Side-chain replacements in a minibinder against a Staphylococcus TetR family regulator

The target, a TetR family transcriptional regulator from Staphylococcus: MDQTAFTDSRVTKTINRIHDGMVNLLKTKAYNDITVKDICEKSQISRTTFYTHYKTKDDFIYSYLNTLLKEAKKKFLKSETLTQAIFLKKVIYFWLSEGQLILMLLGDESAYKLHQVIKKSLQQRIEINVVPVLNTKMLTTKEKYFLLIFMSNAIIGVLQDWVKRGYKESPKEVAEIMNKIFENAFR

The starting design, a 90-residue helical minibinder: SEKDRQAREKMLELLPYILIVLAFGPGNEDTRILGRYLRDIFNNEEESPAEVLERSLREFDEYEGIDPDIRKWFRNVVRQLSEKVEEVNQ

In silico complex, binder last:
Amino acid sequence: MDQTAFTDSRVTKTINRIHDGMVNLLKTKAYNDITVKDICEKSQISRTTFYTHYKTKDDFIYSYLNTLLKEAKKKFLKSETLTQAIFLKKVIYFWLSEGQLILMLLGDESAYKLHQVIKKSLQQRIEINVVPVLNTKMLTTKEKYFLLIFMSNAIIGVLQDWVKRGYKESPKEVAEIMNKIFENAFR
Amino acid sequence: SEKDRQAREKMLELLPYILIVLAFGPGNEDTRILGRYLRDIFNNEEESPAEVLERSLREFDEYEGIDPDIRKWFRNVVRQLSEKVEEVNQ
């Protein structure tokens, strides 16, 4: 994980311990069955240390997601992308390497509340950052709303299915398939 | 003109990449400024694609306090879009 968003090395170490502890717990427990006590034991931190930073396990996930998205943006702003397929491959590899916890949660059926929060976050980002770049004179308010719902559900649905199937397709293959679908849909 | 229409179609090849990068991170002032220029680049039918790209780069470079990574990325995007326009003009 790129740690430039954290200025205190001790805080960064705690975050990494919580992350690794949760990843390990999710190998054997559904998210809803994981307690803060479980996280602290697996992460080798005190409950006091955990509660200094977060009220709940969900608060950790939300904070971690926001950090990941900032780090992803930094990396991709520095990338000199050659083709769309190469770029999509880099995005998928980033999520497999840095975003493992988020992907595991997307594939965990007990984490439905988190799925809705992640989806809503994606909808807000598409609305704020993406829709203004599109030719909005061609889309009514209703059509923009349907676009937001369509894009967010399609992205999350594809990722959830891929994770649930145990990543059967390689990141390269997923990138090539998604790129071809996008090219054909926007012709 | 027909060349301008072809250039705009060629520039759309980079749009998915641009949109994916824009989807990361929360919105902020730098992102809003960036979005206004990208919107103009992809939707302006009054100026030629080459004119919009040149003007957008010049104007964007005059903003102070923009995140250096965003500035570098935008320059690279404009460069790649300009290459697409040149493919049509050859």

The site on the target combines helices and loops. One stretch carries Lys73 among hydrophobic residues such as Phe76, Leu77, Phe87 and Trp95. Another runs from Gln124 through Asn129, Pro132 and Val133, then continues as a loop to Lys137.

Every structure and binding outcome here is a computer prediction, with nothing measured. Each candidate is made from, and compared with, the best design so far, called the parent.

1. Following p.Leu14Asn and p.Trp73Val, the binder is predicted to bind less tightly than the starting design. Helix 1 trades a hydrophobic side chain for a polar one, and helix 4 loses a large aromatic ring. Neither design can be placed reliably on the target, so contacts cannot explain the decline. The starting design remains the parent.

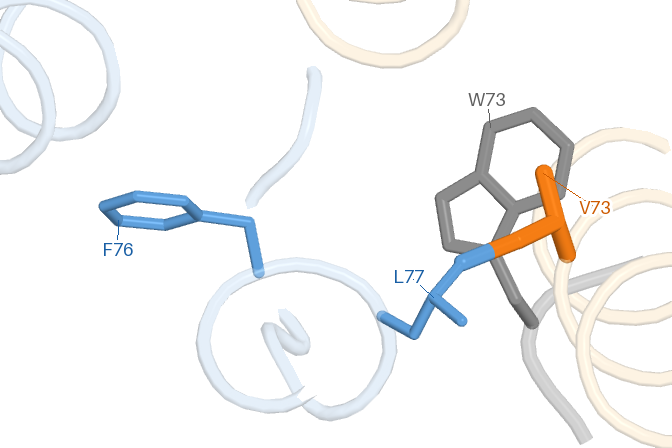
Binder p.Trp73Val near target Phe76 and Leu77, with the old side chain gray, the new one orange and target residues blue, as in all close-ups. These views use one predicted model apiece and draw its polar contacts as dashes; a bond that most other predictions lack is treated as absent in the text.

2. Introduce p.Leu15Phe and p.Tyr17Lys, and what you get is a decline in predicted binding. Helix 1 gains a ring at one position and swaps a ring for a flexible, positively charged chain at the other. The binding geometry is again uncertain before and after, leaving the cause open. Neither replacement is kept.

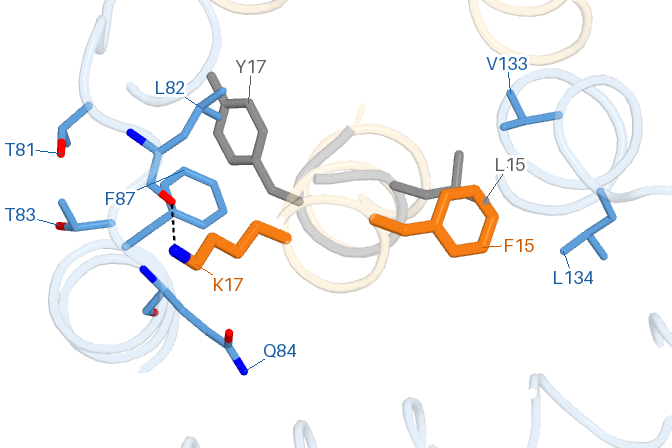
Binder p.Leu15Phe and p.Tyr17Lys near target Leu82, Gln84, Phe87, Val133 and Leu134.

3. Under p.Gly35Val, the computed affinity moves sharply upward. The binder now settles into a well-defined position, with Val35 of helix 2 resting against target Asn129 and Pro132. Glycine offers no side chain and makes a helix flexible, so valine probably fills a gap and may also steady the helix. This lone replacement earns the credit, and the candidate becomes the parent.

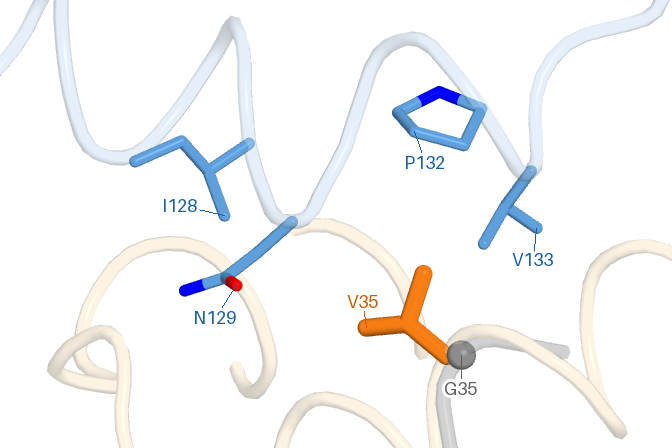
Binder p.Gly35Val beside target Ile128, Asn129, Pro132 and Val133.

4. With p.Ile20Val and p.Gln80Val, the candidate's modelled binding roughly parallels the parent's. In helix 1, binder Ile20 touches target Phe87 and Leu88, while the shorter valine reaches only Phe87. In helix 4, binder position 80 lies against target Leu82 as either glutamine or valine. The trimming appears tolerated but brings no advantage, and the parent stays.

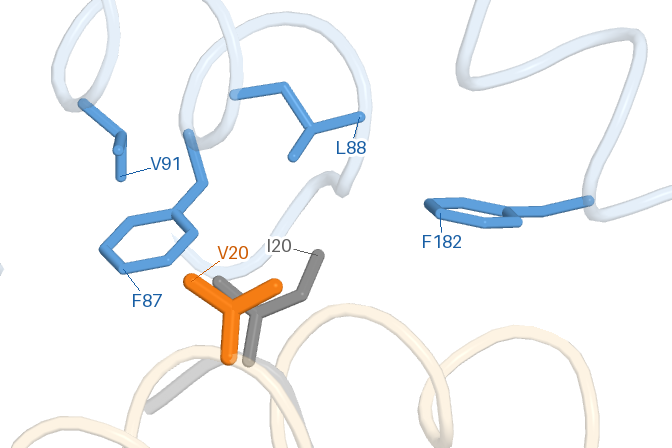
Binder p.Ile20Val beside target Phe87, Leu88, Val91 and Phe182.

5. Against the parent, p.Asn28Glu and p.Gln80Trp are predicted to leave binding essentially unchanged. Binder Asn28, in a loop, has no lasting target partner, whereas glutamate forms a salt bridge with target Lys73. Binder Trp80 keeps the contact with target Leu82 and adds target Glu80. Extra contacts need not pay: a salt bridge, for example, must offset the cost of stripping water from its charges. The parent is retained.

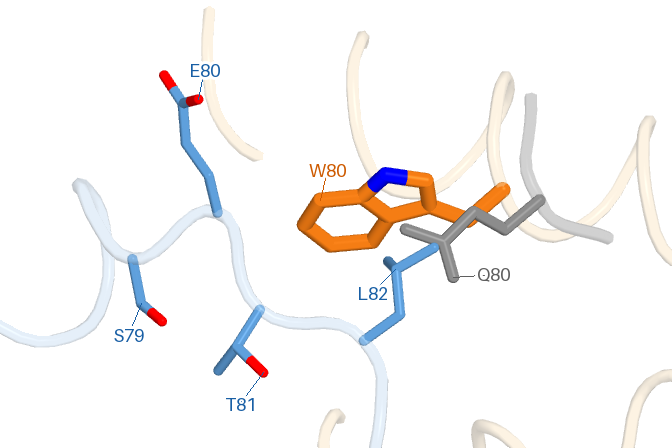
Binder p.Gln80Trp beside target Ser79, Glu80, Thr81 and Leu82.

6. If the binder takes on p.Pro16Ile and p.Ile20Leu, its engagement with the target is expected to be impaired. In helix 1, Ile16 keeps proline's contact with target Gln84 and adds target Phe182 and Phe186, while Leu20 still meets target Phe87 and Leu88. Farther along, however, binder Phe24 loses target Ala72 and Lys73. The pair may shift how the helix sits, and it is dropped.

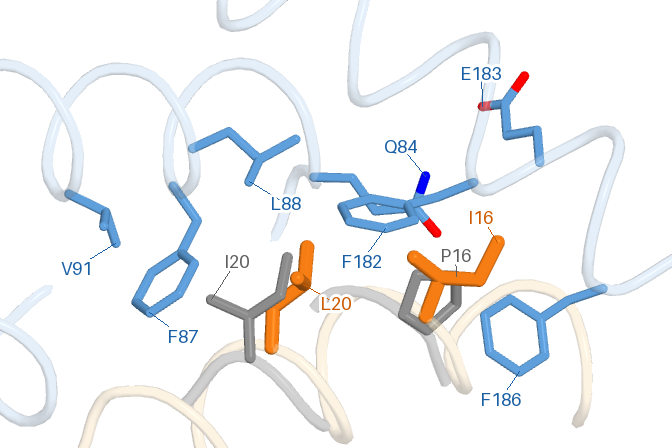
Binder p.Pro16Ile and p.Ile20Leu among target Gln84, Phe87, Leu88, Phe182 and Phe186.

7. Following p.Phe42Gln and p.Asn43Phe, the binder is predicted to bind far less tightly. In the parent's helix 2, Phe42 leans on target Val133, and Asn43 hydrogen-bonds to the backbone of target Val133 and Asn135. The candidate has no dependable placement. Reversing the hydrophobic and polar pattern plausibly spoils both interactions, since a phenyl ring cannot supply an amide's hydrogen bonds. The parent stands.

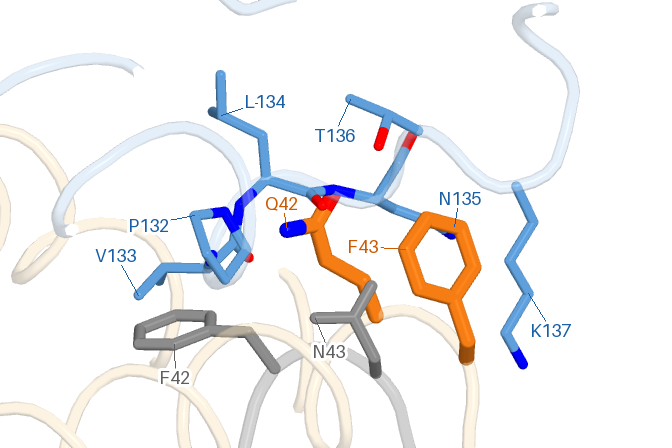
Binder p.Phe42Gln and p.Asn43Phe, overlaid on the parent's pose beside target Pro132 through Lys137.

8. Introduce p.Leu22Phe and p.Asn76Val, and the result is weaker modelled binding. Binder position 22, in helix 1, still touches target Asn129, but both it and binder Gly25 lose their backbone hydrogen bonds to that residue. In helix 4, Val76 settles against target Glu80, which asparagine only grazes. Other contacts come and go, suggesting a reseated interface whose gains do not cover its losses. Both replacements are discarded.

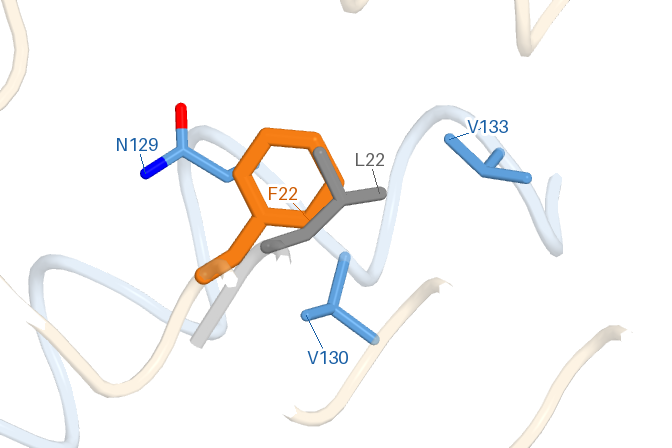
Binder p.Leu22Phe beside target Asn129, Val130 and Val133.

9. Under p.Gly27Pro and p.Arg39Ser, predicted affinity moves upward. In helix 2, binder Arg39 simply lies against target Pro132, whereas serine hydrogen-bonds to its backbone, as binder Asn43 now does too. Binder Thr31 loses a hydrogen bond to target Lys73. Position 27 makes no persistent target contact either way, though proline may stiffen this binder loop. Either replacement could be responsible, and both enter the new parent.

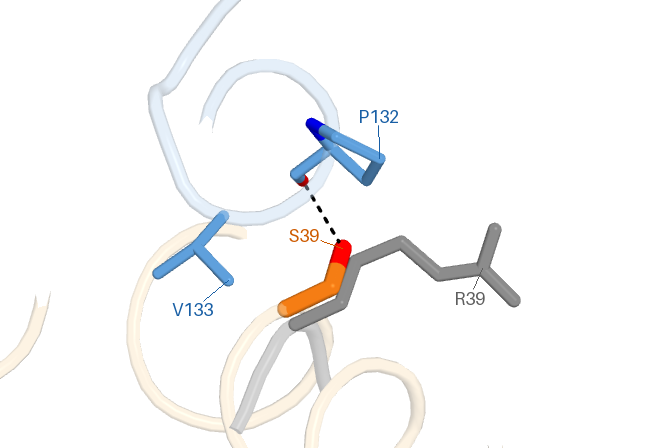
Binder p.Arg39Ser beside target Pro132 and Val133.

10. The p.Asp69Leu candidate's computed binding about matches the parent's. Binder Asp69, in helix 4, only brushes target Leu77 and Lys78, and leucine makes fuller contact with both. Better hydrophobic packing may be offset by losing a negative charge near the target's lysines, though the contacts do not settle this. Aspartate stays.

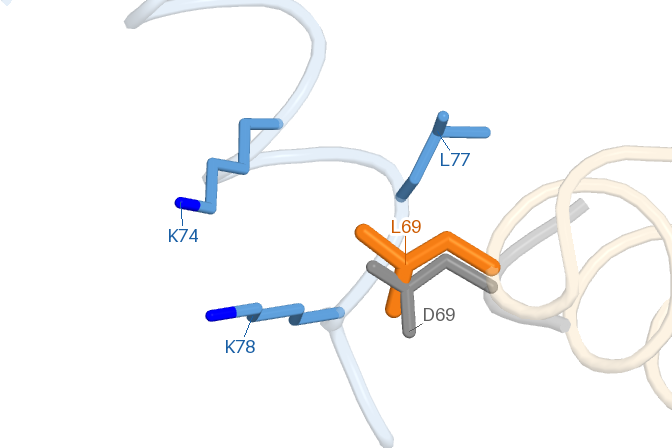
Binder p.Asp69Leu beside target Lys74, Leu77 and Lys78.

11. Against the parent, p.Leu22Phe and p.Ala23Ile are predicted to make a poorer binder. This time binder Phe22 keeps its backbone hydrogen bond to target Asn129 but loses leucine's contact with target Val133. Binder Ile23 retains its backbone bond to target Arg125 and adds target Leu122. Despite gains elsewhere, binder Phe24 and Gly25 lose their backbone bonds to Arg125, so added bulk may displace the end of helix 1. Neither replacement is kept.

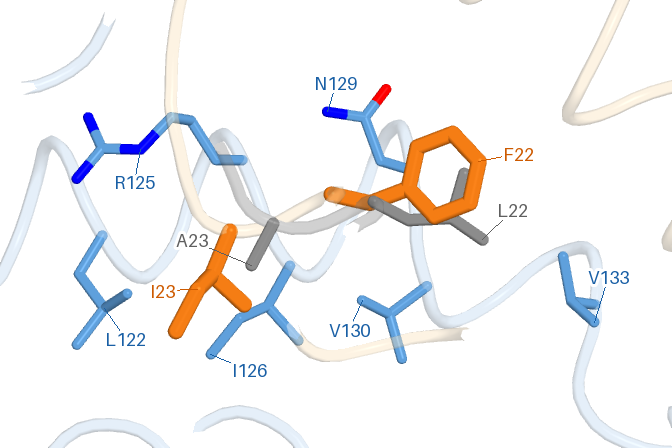
Binder p.Leu22Phe and p.Ala23Ile among target Leu122, Arg125, Asn129 and Val133.

12. If the binder takes on p.Leu38Thr, p.Phe42Ile and p.Asn76Ser, its predicted engagement is impaired. Positions 38 and 42 in helix 2 both still touch target Val133, but the smaller, beta-branched side chains may cover it less well and suit a helix less. Binder Ser76 gives up a faint contact with target Glu80, and binder Phe24 and Asn43 lose target Trp95 and Lys137, respectively. The parent is unchanged.

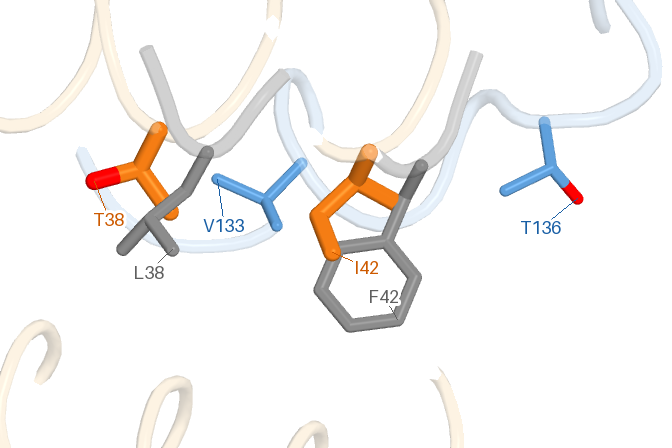
Binder p.Leu38Thr and p.Phe42Ile beside target Val133 and Thr136.

13. Following p.Leu19Met, p.Phe24His and p.Gly25Leu, the binder is predicted to bind much more tightly. In helix 1, Met19 keeps target Val130 and Leu134 but releases Val133. Binder His24 covers less surface than phenylalanine, yet holds target Ala72, Phe76 and Trp95 and adds a hydrogen bond to Trp95. In the adjoining loop, Leu25 reaches target Lys73 and Leu77 while keeping the backbone bond to target Asn129. Binder positions 24 and 25 lose their bonds to target Arg125, and binder Asp67 gains a salt bridge to target Lys73. The new polar pairings and packing plausibly share the credit, and all three replacements carry forward.

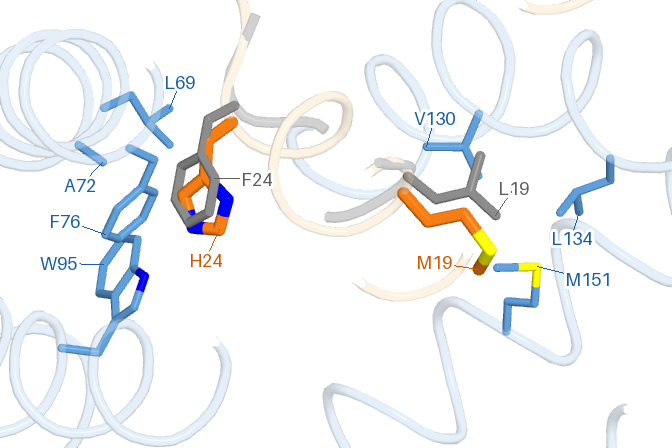
Binder p.Leu19Met and p.Phe24His among target Ala72, Phe76, Trp95, Val130 and Leu134.

14. Introduce p.Tyr17Ala and p.Leu38Glu, and what you get is a steep decline in predicted binding. The parent's Tyr17 lies against target Leu82 and Phe87, and its Leu38 against target Val133. The candidate no longer adopts a trustworthy binding position. Removing a ring from one hydrophobic patch and bringing a charge to another could each be costly. Both replacements are rejected.

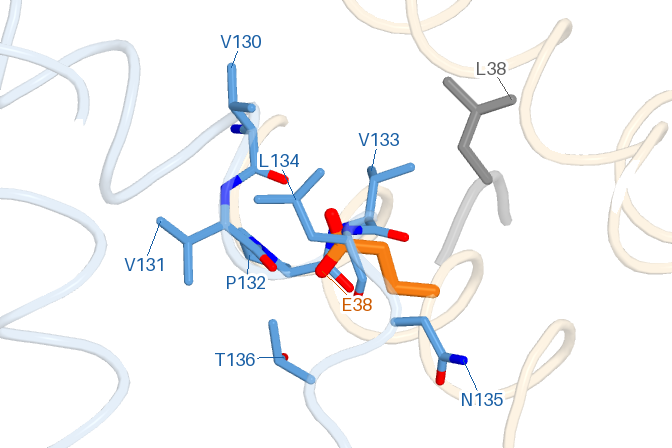
Binder p.Leu38Glu, overlaid on the parent's pose beside target Val130 through Thr136.

15. Under p.His24Phe and p.Trp73Phe, modelled affinity moves downward. Binder Phe24 regains target Leu69, Val91 and a backbone bond to Arg125, but forfeits the hydrogen bond to target Trp95. Binder Ile20 and Ala23 lose target Val91 and Arg125, respectively. Binder Phe73 touches target Leu77 as tryptophan does. This fits a preference for histidine's polar ring, although the smaller ring at binder position 73 may also matter. The parent stays.

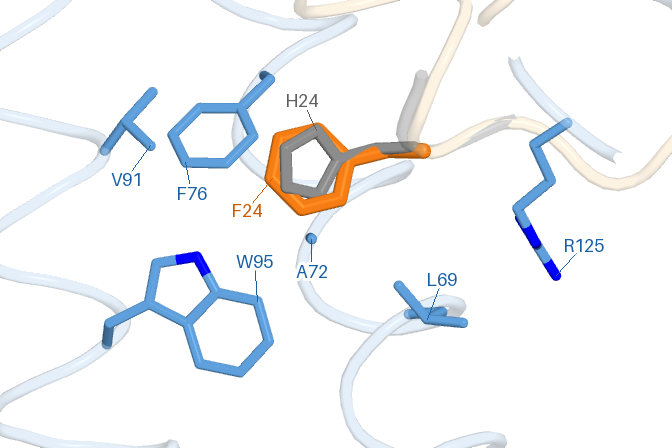
Binder p.His24Phe among target Leu69, Ala72, Phe76, Val91, Trp95 and Arg125.

16. With p.Met19Ala, p.Thr31Val and p.Asp61Glu, the candidate's predicted binding roughly parallels the parent's. Binder Ala19 loses target Leu134 and only skims Val130, and Val31 in helix 2 loosens threonine's contact with target Asn129. Position 61, in helix 3, has no stable target partner in either form. Methionine's bulk therefore seems dispensable in this combination, but the parent is retained.

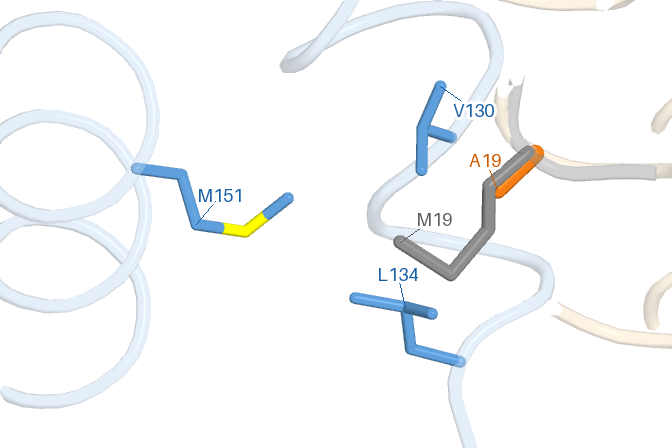
Binder p.Met19Ala beside target Val130, Leu134 and Met151.

17. Against the parent, p.His24Gln and p.Leu25Phe are predicted to make a far poorer binder. Binder Gln24 still hydrogen-bonds to target Trp95 and touches Phe76, but lacks histidine's packing against target Ala72 and Trp95. Binder Phe25 keeps leucine's partners, while binder Leu22 loses target Val133. The hydrogen bond may be insufficient without a ring, or phenylalanine may fit the loop badly. Neither replacement is kept.

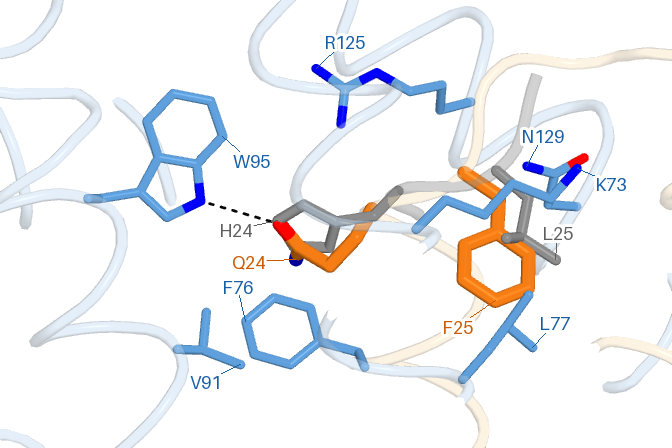
Binder p.His24Gln and p.Leu25Phe among target Lys73, Phe76, Leu77, Trp95 and Asn129.

18. If the binder takes on p.Glu13Gln, p.Leu25Pro and p.Asp67Phe, its engagement is expected to be severely impaired. The parent's Glu13, in helix 1, hardly reaches target Gln84, but its Leu25 meets target Lys73, Leu77 and Asn129, and its loop residue Asp67 pairs with Lys73. No reliable complex emerges for the candidate. Proline may distort the backbone, and phenylalanine cannot form a salt bridge. The parent stands.

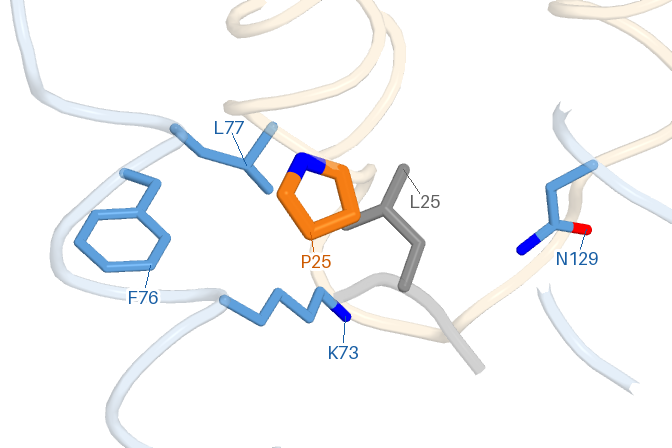
Binder p.Leu25Pro, overlaid on the parent's pose beside target Lys73, Phe76, Leu77 and Asn129.

The best design overall is candidate 13, which has a confidently modelled interface and is predicted to bind far better than the start. It carries p.Leu19Met, p.Phe24His, p.Gly25Leu, p.Gly27Pro, p.Gly35Val and p.Arg39Ser.

Its sequence: SEKDRQAREKMLELLPYIMIVLAHLPPNEDTRILVRYLSDIFNNEEESPAEVLERSLREFDEYEGIDPDIRKWFRNVVRQLSEKVEEVNQ

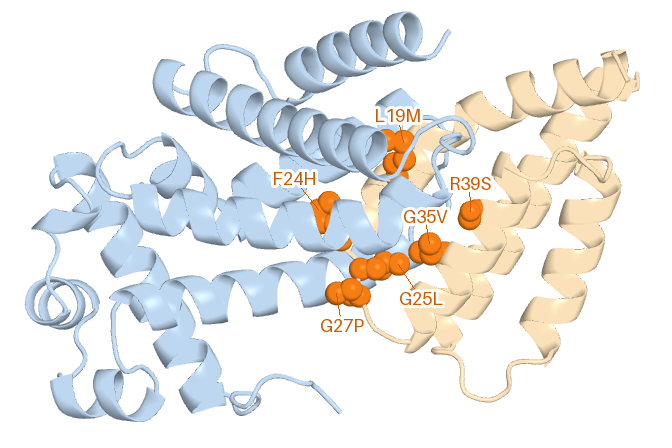
The whole final complex, with the target pale blue, the binder pale orange and side chains that differ from the start as orange spheres.

Along binder helix 2, the predictions favor hydrophobic packing alongside short polar side chains. Val35, against target Asn129 and Pro132, is the only gain traced to a single replacement. Binder Leu38 and Phe42 cover target Val133, while binder Ser39 and Asn43 hydrogen-bond to the neighboring target backbone.

Along helix 1 and its loop, they favor an aromatic Tyr17 and an aliphatic residue at 20 against target Phe87, with Leu22 and a small Ala23 where the binder backbone approaches target Asn129 and Arg125. Binder position 24 appears to suit a ring that can also hydrogen-bond to target Trp95, and position 25 a leucine against target Lys73 and Leu77, with binder Asp67 supplying a negative charge nearby.

The predictions discourage extra bulk at binder positions 22 and 23, polar or charged residues at 38 and 42, a ring at 43, and proline or phenylalanine at 25, though each warning rests on combined replacements. Added contacts at binder positions 28, 69 and 80 bring no computed benefit, so a new contact is best judged by how the whole interface responds.